# Shaping a minibinder against a phage protein

A tryptophan on one of the target's helices was the most distinctive residue of this site, which also held leucine and isoleucine side chains, several charged residues and a stretch of loop. The target was a phage protein, or possibly one domain of it, and the binder was a helical miniprotein of 92 residues.

Target sequence: MTSKDLLNSIISEIEKLGVELKTGDLVGAVAYISPKAGWGVWDNNRASIFDLCHEYIHAKYGDTTRCSDNDYNNPCEKRANKEATLFLWKIFEQHGATANDIARFIEVTGCPETLATIEILKSKIIDWSKKEIHTHVDDYLDQSEEEPEDWDLYRVMDACRIDYKWELLVENFIKEYYWNRFKNNKIG

Starting binder: FEELIREFIEFLKVLAKMSGGNREKFFELVKELFRRLANDDDDDDDVDEEVEREIEFLASELVEYLMKGDEDALREFLRENPSRFFRLLIRR

Computed backbone of the complex, before any changes:
């Protein structure tokens, strides 16, 4: 994975927002992206790939209120930091990156060390948790003697001992199970 | 479950390496990880006192095993304490 390939991917996503992106010098900032205005400018001498991706996330969500660089508690800044990290890491993973590549990820992207490490590890654990939940729900429904119309979301979650914070995910897994076992099988 | 333990240990090793072998820095990073896992919204101030004590205990044990390089003891510790690590994410 080269820095050029990564940069081209981000530029492509920015242009999909209807933005003509150019290079230039900015006062007090390293990048500015406005989908409403249809243009953006970034300082390719000062801005890291992470900086550009961070501004892309702001533009994607239409964030208009921004604080100084010292306001790390701003919800929009937290979201931009998290999603920029995971967007870039997903590209690294698609090219075979593992935990051993996190140091290289930080070097290539300019992502802050603590942010990258914590968000990537959290993301991996969450993905693992979703897989375990999926397995538990499937196993429960495989052994259930109830008719599908009697399946209750909270009874499934209680029986599988799944925290209610996963409510939407489990509901989707139950629907997916029903479609895969009872609706899609009539043709196959 | 063994796959999850394996991946978790590999990421903890990366976290330890990034701390430069500094026990205090590594300990704070592990605590921050567990706080963020326990509180899905990254809220700094909503961790229960009982949960914080559990985080302190788990982080302390993990740091000790990793700094000693005793991976077998670390794997056994994780197998004996699954409700403390992974049930925070999945189960009540």
């Amino acid at each position: 994975m080269t820095s050029k390939d990564l940069l081209n991917s981000i530029i492509s996503e920015i242009e999909k927002l209807g933005v003509e992106l150019k290079t230039g010098d900015l006062v007090g900032a390293v990048a500015y992206i406005s989908p409403k205005a249809g243009w953006g400018v970034w300082d390719n001498n000062r801005a890291s790939i992470f900086d550009l991706c961070h501004e892309y996330i702001h533009a994607k969500y239409g964030d208009t209120t921004r604080c100084s660089d010292n306001d790390y508690n701003n919800p929009c800044e937290k979201r931009a930091n998290k999603e920029a990290t995971l967007f870039l890491w997903k590209i690294f993973e698609q090219h075979g990156a593992t935990a051993n590549d996190i140091a290289r990820f930080i070097e290539v992207t300019g992502c802050p060390e603590t942010l990258a490490t914590i968000e990537i590890l959290k993301s991996k654990i969450i993905d693992w948790s979703k897989k375990e939940i999926h397995t538990h729900v499937d196993d429960y429904l495989d052994q259930s003697e109830e008719e599908p119309e009697d399946w209750d979301l909270y009874r499934v979650m209680d029986a599988c001992r799944i925290d209610y914070k996963w409510e939407l995910l489990v509901e989707n897994f139950i629907k997916e199970y029903y479609w895969n076992r009872f609706k899609n099988n009539k043709i196959g | 479950f063994e796959e999850l333990i394996r991946e978790f240990i590999e990421f903890l090793k990366v976290l330890a390496k990034m701390s430069g072998g500094n026990r205090e820095k590594f300990f704070e990073l592990v605590k921050e990880l567990f706080r963020r896992l326990a509180n899905d919204d990254d809220d700094d101030d909503d961790v229960d006192e009982e949960v914080e004590r559990e985080i302190e205990f788990l982080a302390s044990e993990l740091v000790e095993y990793l700094m000693k390089g005793d991976e077998d003891a670390l794997r056994e510790f994780l197998r004996e304490n699954p409700s403390r690590f992974f049930r925070l994410l999945i189960r009540r």

All structures and binding outcomes here were computed predictions, and none was measured in an experiment.

At the start, the binder's helix 1 laid L4 against the target's W128, F8 against I125, and F11 against a patch including A99, L121 and K124. From helix 2, L33 met target L121 and R36 formed a salt bridge with target E119. Helix 5 and the tail reached the target loop around R161 and D163. Each new design was made from, and compared with, the best one so far, called the template.

## Helix 1 and the tail

Against the target, E3R made for a better predicted binder. The glutamate in helix 1 had no lasting partner, whereas the arginine lay against target W128. Arginine's long chain and flat, positive tip suit an aromatic ring, which may explain the gain. Elsewhere, binder E32 picked up target I118, and binder D42 lost its salt bridge to K122 along with its unfavorable closeness to E119. This design became the template.

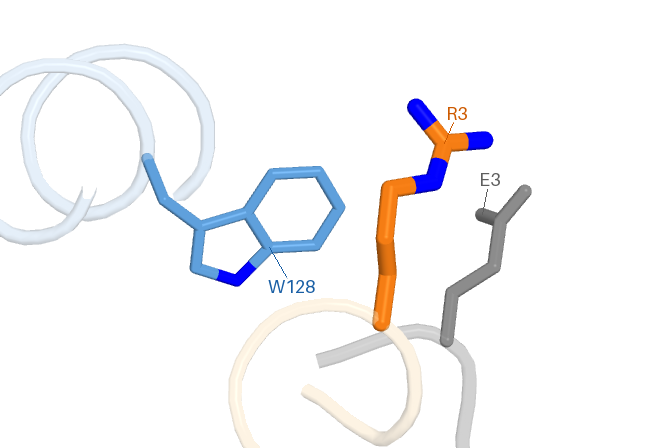
E3R is shown with the old side chain in gray, the new one in orange and target W128 in blue. Throughout, dashed lines are the polar contacts of just the one model drawn; the text follows the consensus of the predictions, so the two can differ.

Together, V14I, V47M and R92N improved predicted binding. In helix 1, V14 had only grazed target A99 and I102, while the larger isoleucine settled against A99. Loop position 47 made no regular contact before or after. At the tail, asparagine gave up the arginine's contacts, including a salt bridge to target D158. Closer hydrophobic packing may have outweighed that loss, but no mutation was tested alone. All three were carried forward.

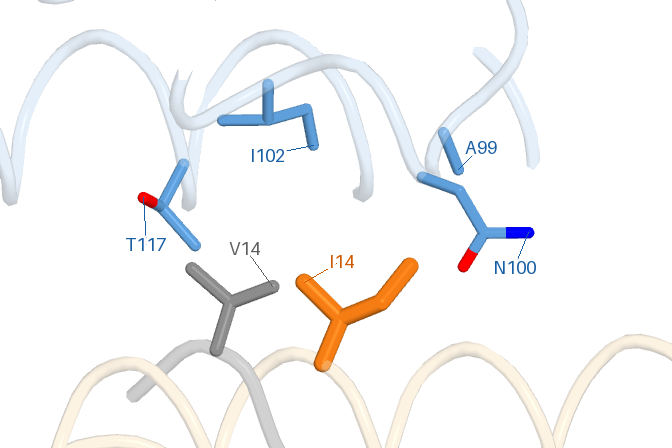
V14I is shown with target A99, N100, I102 and T117.

## Around target L121 and I125, and helix 5

The design carrying L4Y, L33I and F86M behaved in prediction as a severely compromised binder. In the template, L4 had touched target W128, L33 had rested on L121, K122 and I125, and F86 in helix 5 had no settled partner. The mutant could not be placed reliably on the target, so its contacts could not show which mutation mattered. The template was kept.

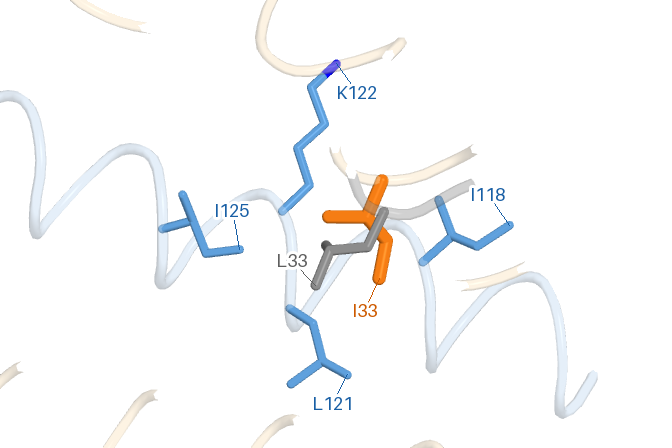
L33I is shown with target I118, L121, K122 and I125.

L33H alone made for a far worse predicted binder and was dropped. No trustworthy arrangement of the complex emerged. The leucine had sat among target L121, I125 and K122, so the likely problem was placing a polar ring against a largely hydrocarbon surface.

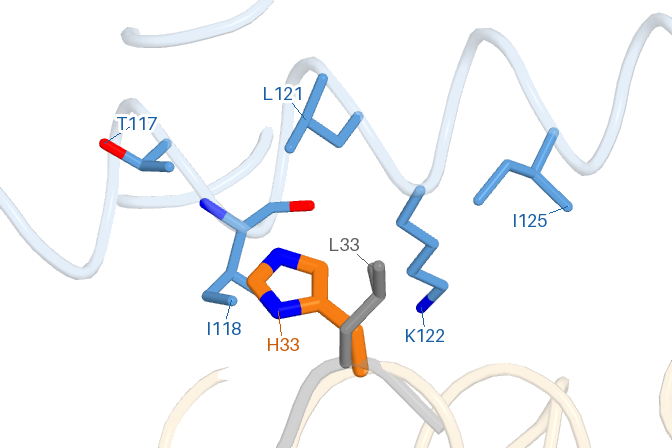
L33H, laid onto the template's pose, is shown with target T117, I118, L121, K122 and I125.

Combining F8V, L15N and R36D greatly weakened predicted binding. Binder F8 had covered target I125, L15 had met L121, and R36 had touched I118 while pairing with E119. The mutant's position was uncertain. A smaller side chain, a polar group beside a leucine and an acid facing an acid were all plausible costs, but they could not be separated. None was kept.

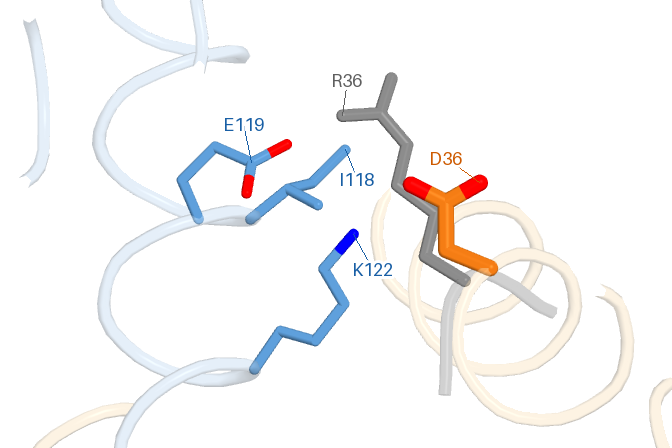
R36D is shown with target I118, E119 and K122.

The F86L design was predicted to bind about as well as the template, which stayed in place. Neither side chain at this helix 5 position held a consistent contact with the target, so the swap probably had little to disturb.

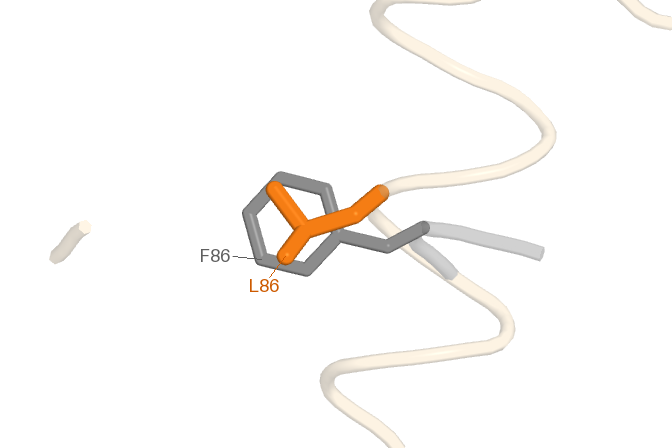
F86L is shown with the old binder laid onto the new pose and no target residue near enough to draw.

## Beside target W128, N100 and R161

E7V made for a far better predicted binder and entered the template. Both glutamate and valine at this helix 1 position touched target W128, so the partner stayed the same while the chemistry changed. A compact nonpolar side chain probably suited the ring better than a carboxylate, which is costly to shield from water.

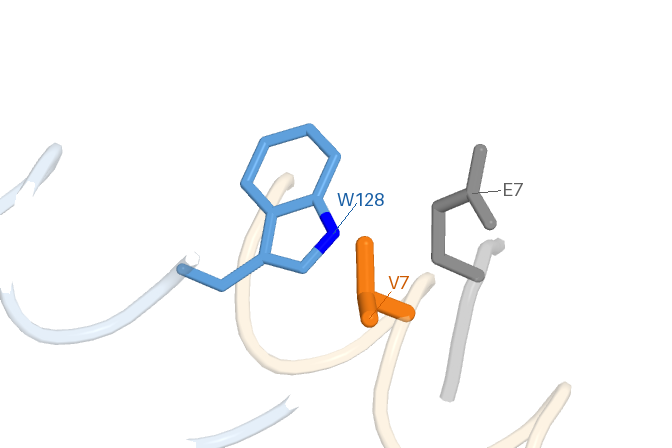
E7V is shown with target W128.

E10L weakened predicted binding and was set aside. One turn farther along helix 1, both glutamate and leucine merely brushed target N100, so the contacts did not explain the decline. Replacing an acid with a hydrophobic residue was evidently no general recipe.

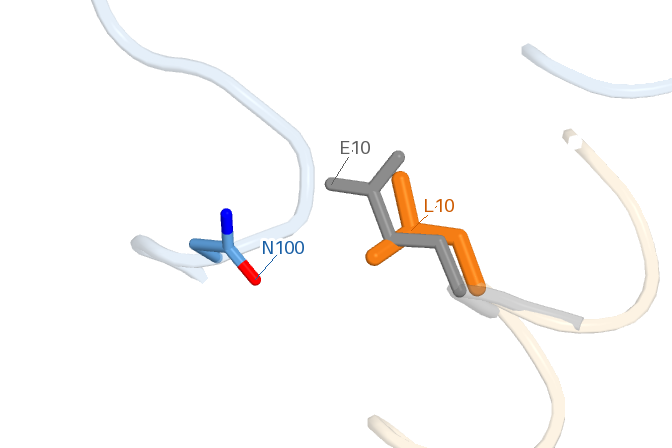
E10L is shown with target N100.

The R91G design behaved as roughly the template's equal in prediction and was not adopted. The tail arginine had leaned on target R161, bringing two positive charges together, while glycine made no stable contact. Losing the packing and relieving the repulsion may have cancelled out.

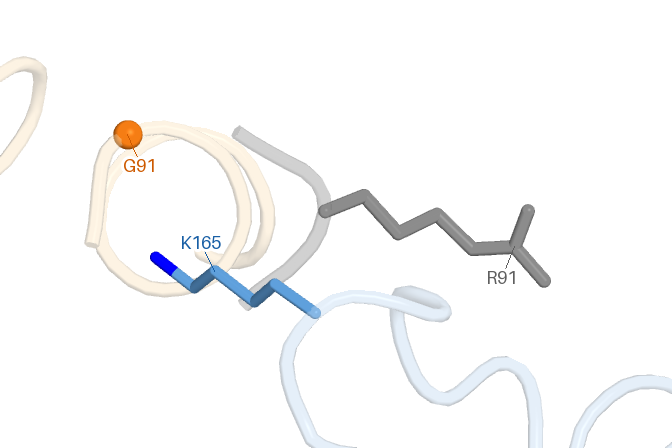
R91G is shown with target K165, with the old binder laid onto the new pose.

## Along the target helix from I118 to W128

The pair F11W and L89H made for a worse predicted binder and was discarded. In helix 1, tryptophan kept target A99 and L121 but exchanged K124 and I125 for I102 and I120. In helix 5, histidine left target I125 for E132 and I133, with a hydrogen bond to E132 and a backbone one to D163. Despite other new contacts, binder V7 lost W128 and L15 lost L121. The pair may have shifted the binder's seating, though neither mutation could be blamed alone.

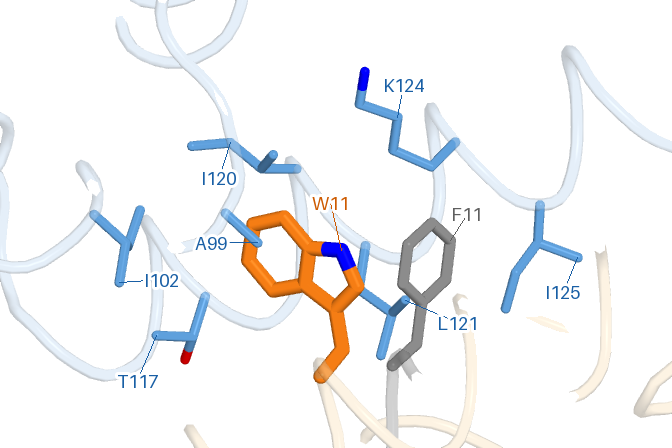
F11W is shown with target A99, I102, I120, L121, K124 and I125.

L33F with S83E reduced predicted binding, leaving the template unchanged. The phenylalanine retained target L121 and K122 but touched I118 in place of I125. In a binder loop, S83 had lacked a regular partner, and glutamate only skimmed target R161. The ring may have fitted less well than leucine, although the second mutation left that uncertain.

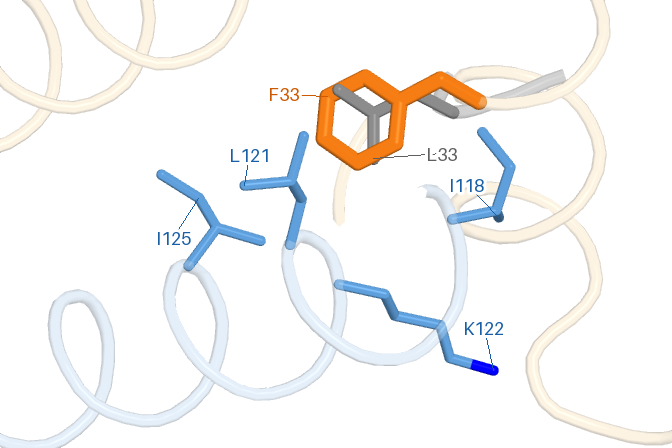
L33F is shown with target I118, L121, K122 and I125.

The R3Y design was computed to be a much poorer binder and was rejected. In the current template, R3 both lay against target W128 and formed a salt bridge with E132. Tyrosine preserved the ring contact but could not supply the bridge, suggesting that positive charge mattered here beyond simply touching W128.

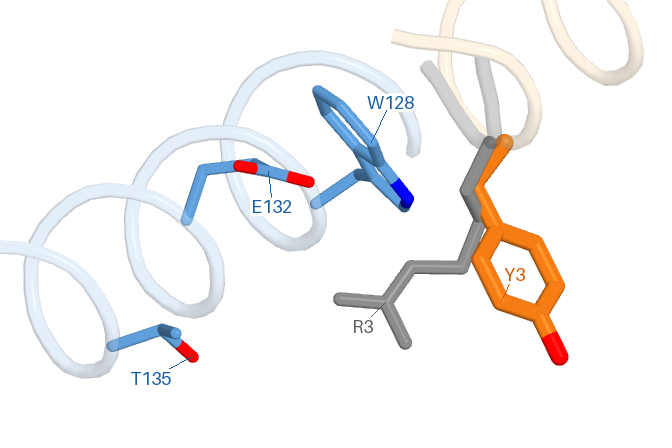
R3Y is shown with target W128, E132 and T135.

R3W made for a far worse predicted binder, so the arginine stayed. This complex could not be modelled with confidence. Tryptophan removed the charge that had paired with target E132 and added bulk near W128. Since glutamate and tyrosine had also fared worse than arginine, a flexible, positive side chain seemed the better match.

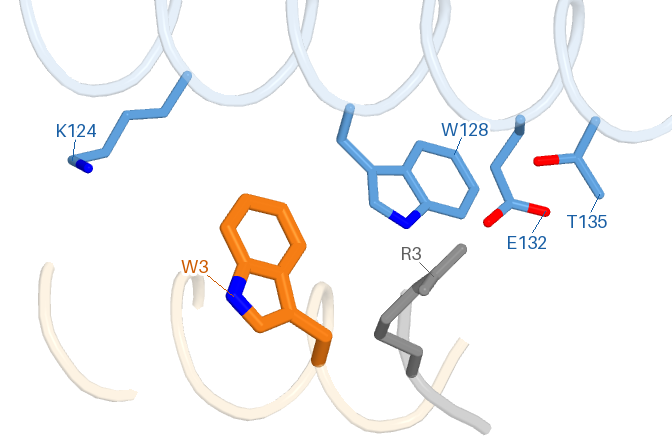
R3W is shown with target K124, W128, E132 and T135.

E32P sharply weakened predicted binding and was not retained. Binder E32 had rested against target I118, and the mutant found no dependable placement. Proline lacks the backbone hydrogen that helical hydrogen bonding needs, so it probably distorted helix 2 right beside L33.

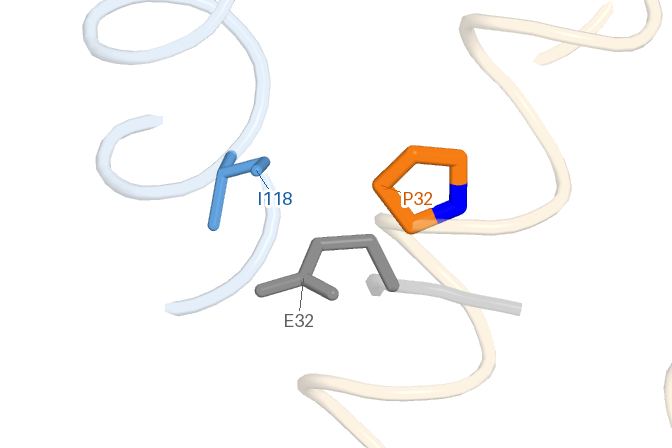
E32P is shown with target I118.

## The target loop at R161

The design combining F86R and R91G behaved as an improved binder in prediction and became the template. Where F86 had made no lasting contact, arginine lay along target R161 and hydrogen-bonded to the backbone of C160 and R161, despite the neighboring positive charge. G91 only lightly touched R161 and D163. Meanwhile, target E132 lost its salbridge partner, binder R3, and gained contacts with F1 and I90. Because R91G alone had changed little, the gain probably came from R86, perhaps helped by removing the other arginine from beside R161.

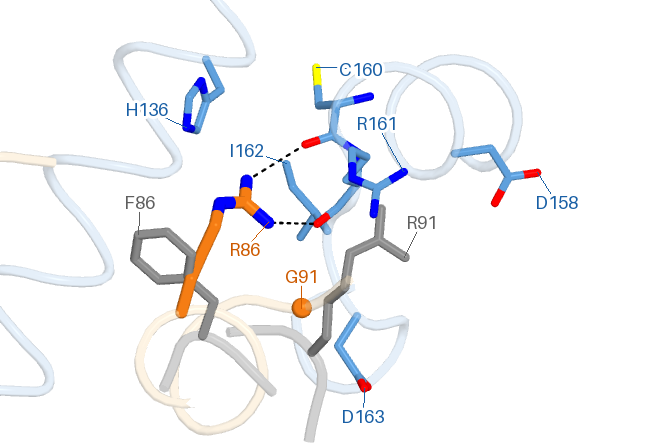
F86R and R91G are shown with target H136, D158, C160, R161, I162 and D163.

## What this target wanted

That last design was the best overall, with a confidently modelled interface and far better predicted binding than the start. It carried E3R, E7V, V14I, V47M, F86R, R91G and R92N.

Final binder: FERLIRVFIEFLKILAKMSGGNREKFFELVKELFRRLANDDDDDDDMDEEVEREIEFLASELVEYLMKGDEDALREFLRENPSRFRRLLIGN

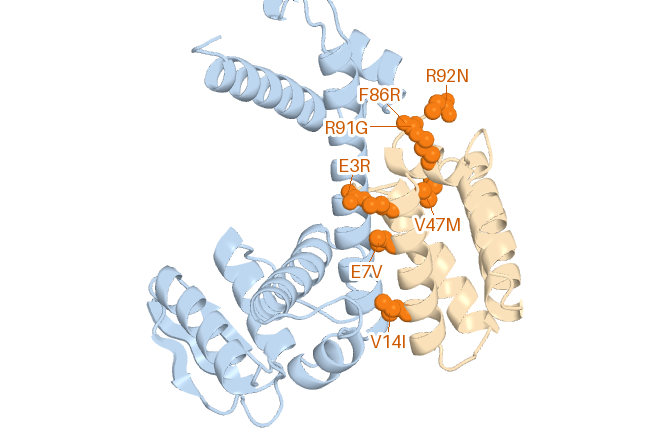
The whole final complex is shown with the target in pale blue, the binder in pale orange and the side chains that differ from the start as orange spheres.

The predictions favored a hydrophobic center, with binder F8, F11, L15, L33 and L37 covering the target around L121 and I125, joined by L89 and extended by I14 and M18 toward A99 and I102. Around target W128, they favored arginine at binder position 3 and a small nonpolar side chain at 7, alongside L4. Polar contacts completed the interface, with binder R36 paired to E119, K25 paired to E113, and R86 reaching the backbone of the target loop. Several of these positions were never varied alone, so their roles rested mainly on modelled contacts.

The predictions disfavored aromatic residues at binder position 3, glutamate at 3 or 7, leucine at 10, proline at 32 and histidine at 33. With less certainty, because the mutations came in groups, they also argued against reshaping the central hydrophobic side chains, making them polar, or setting an acid opposite target E119.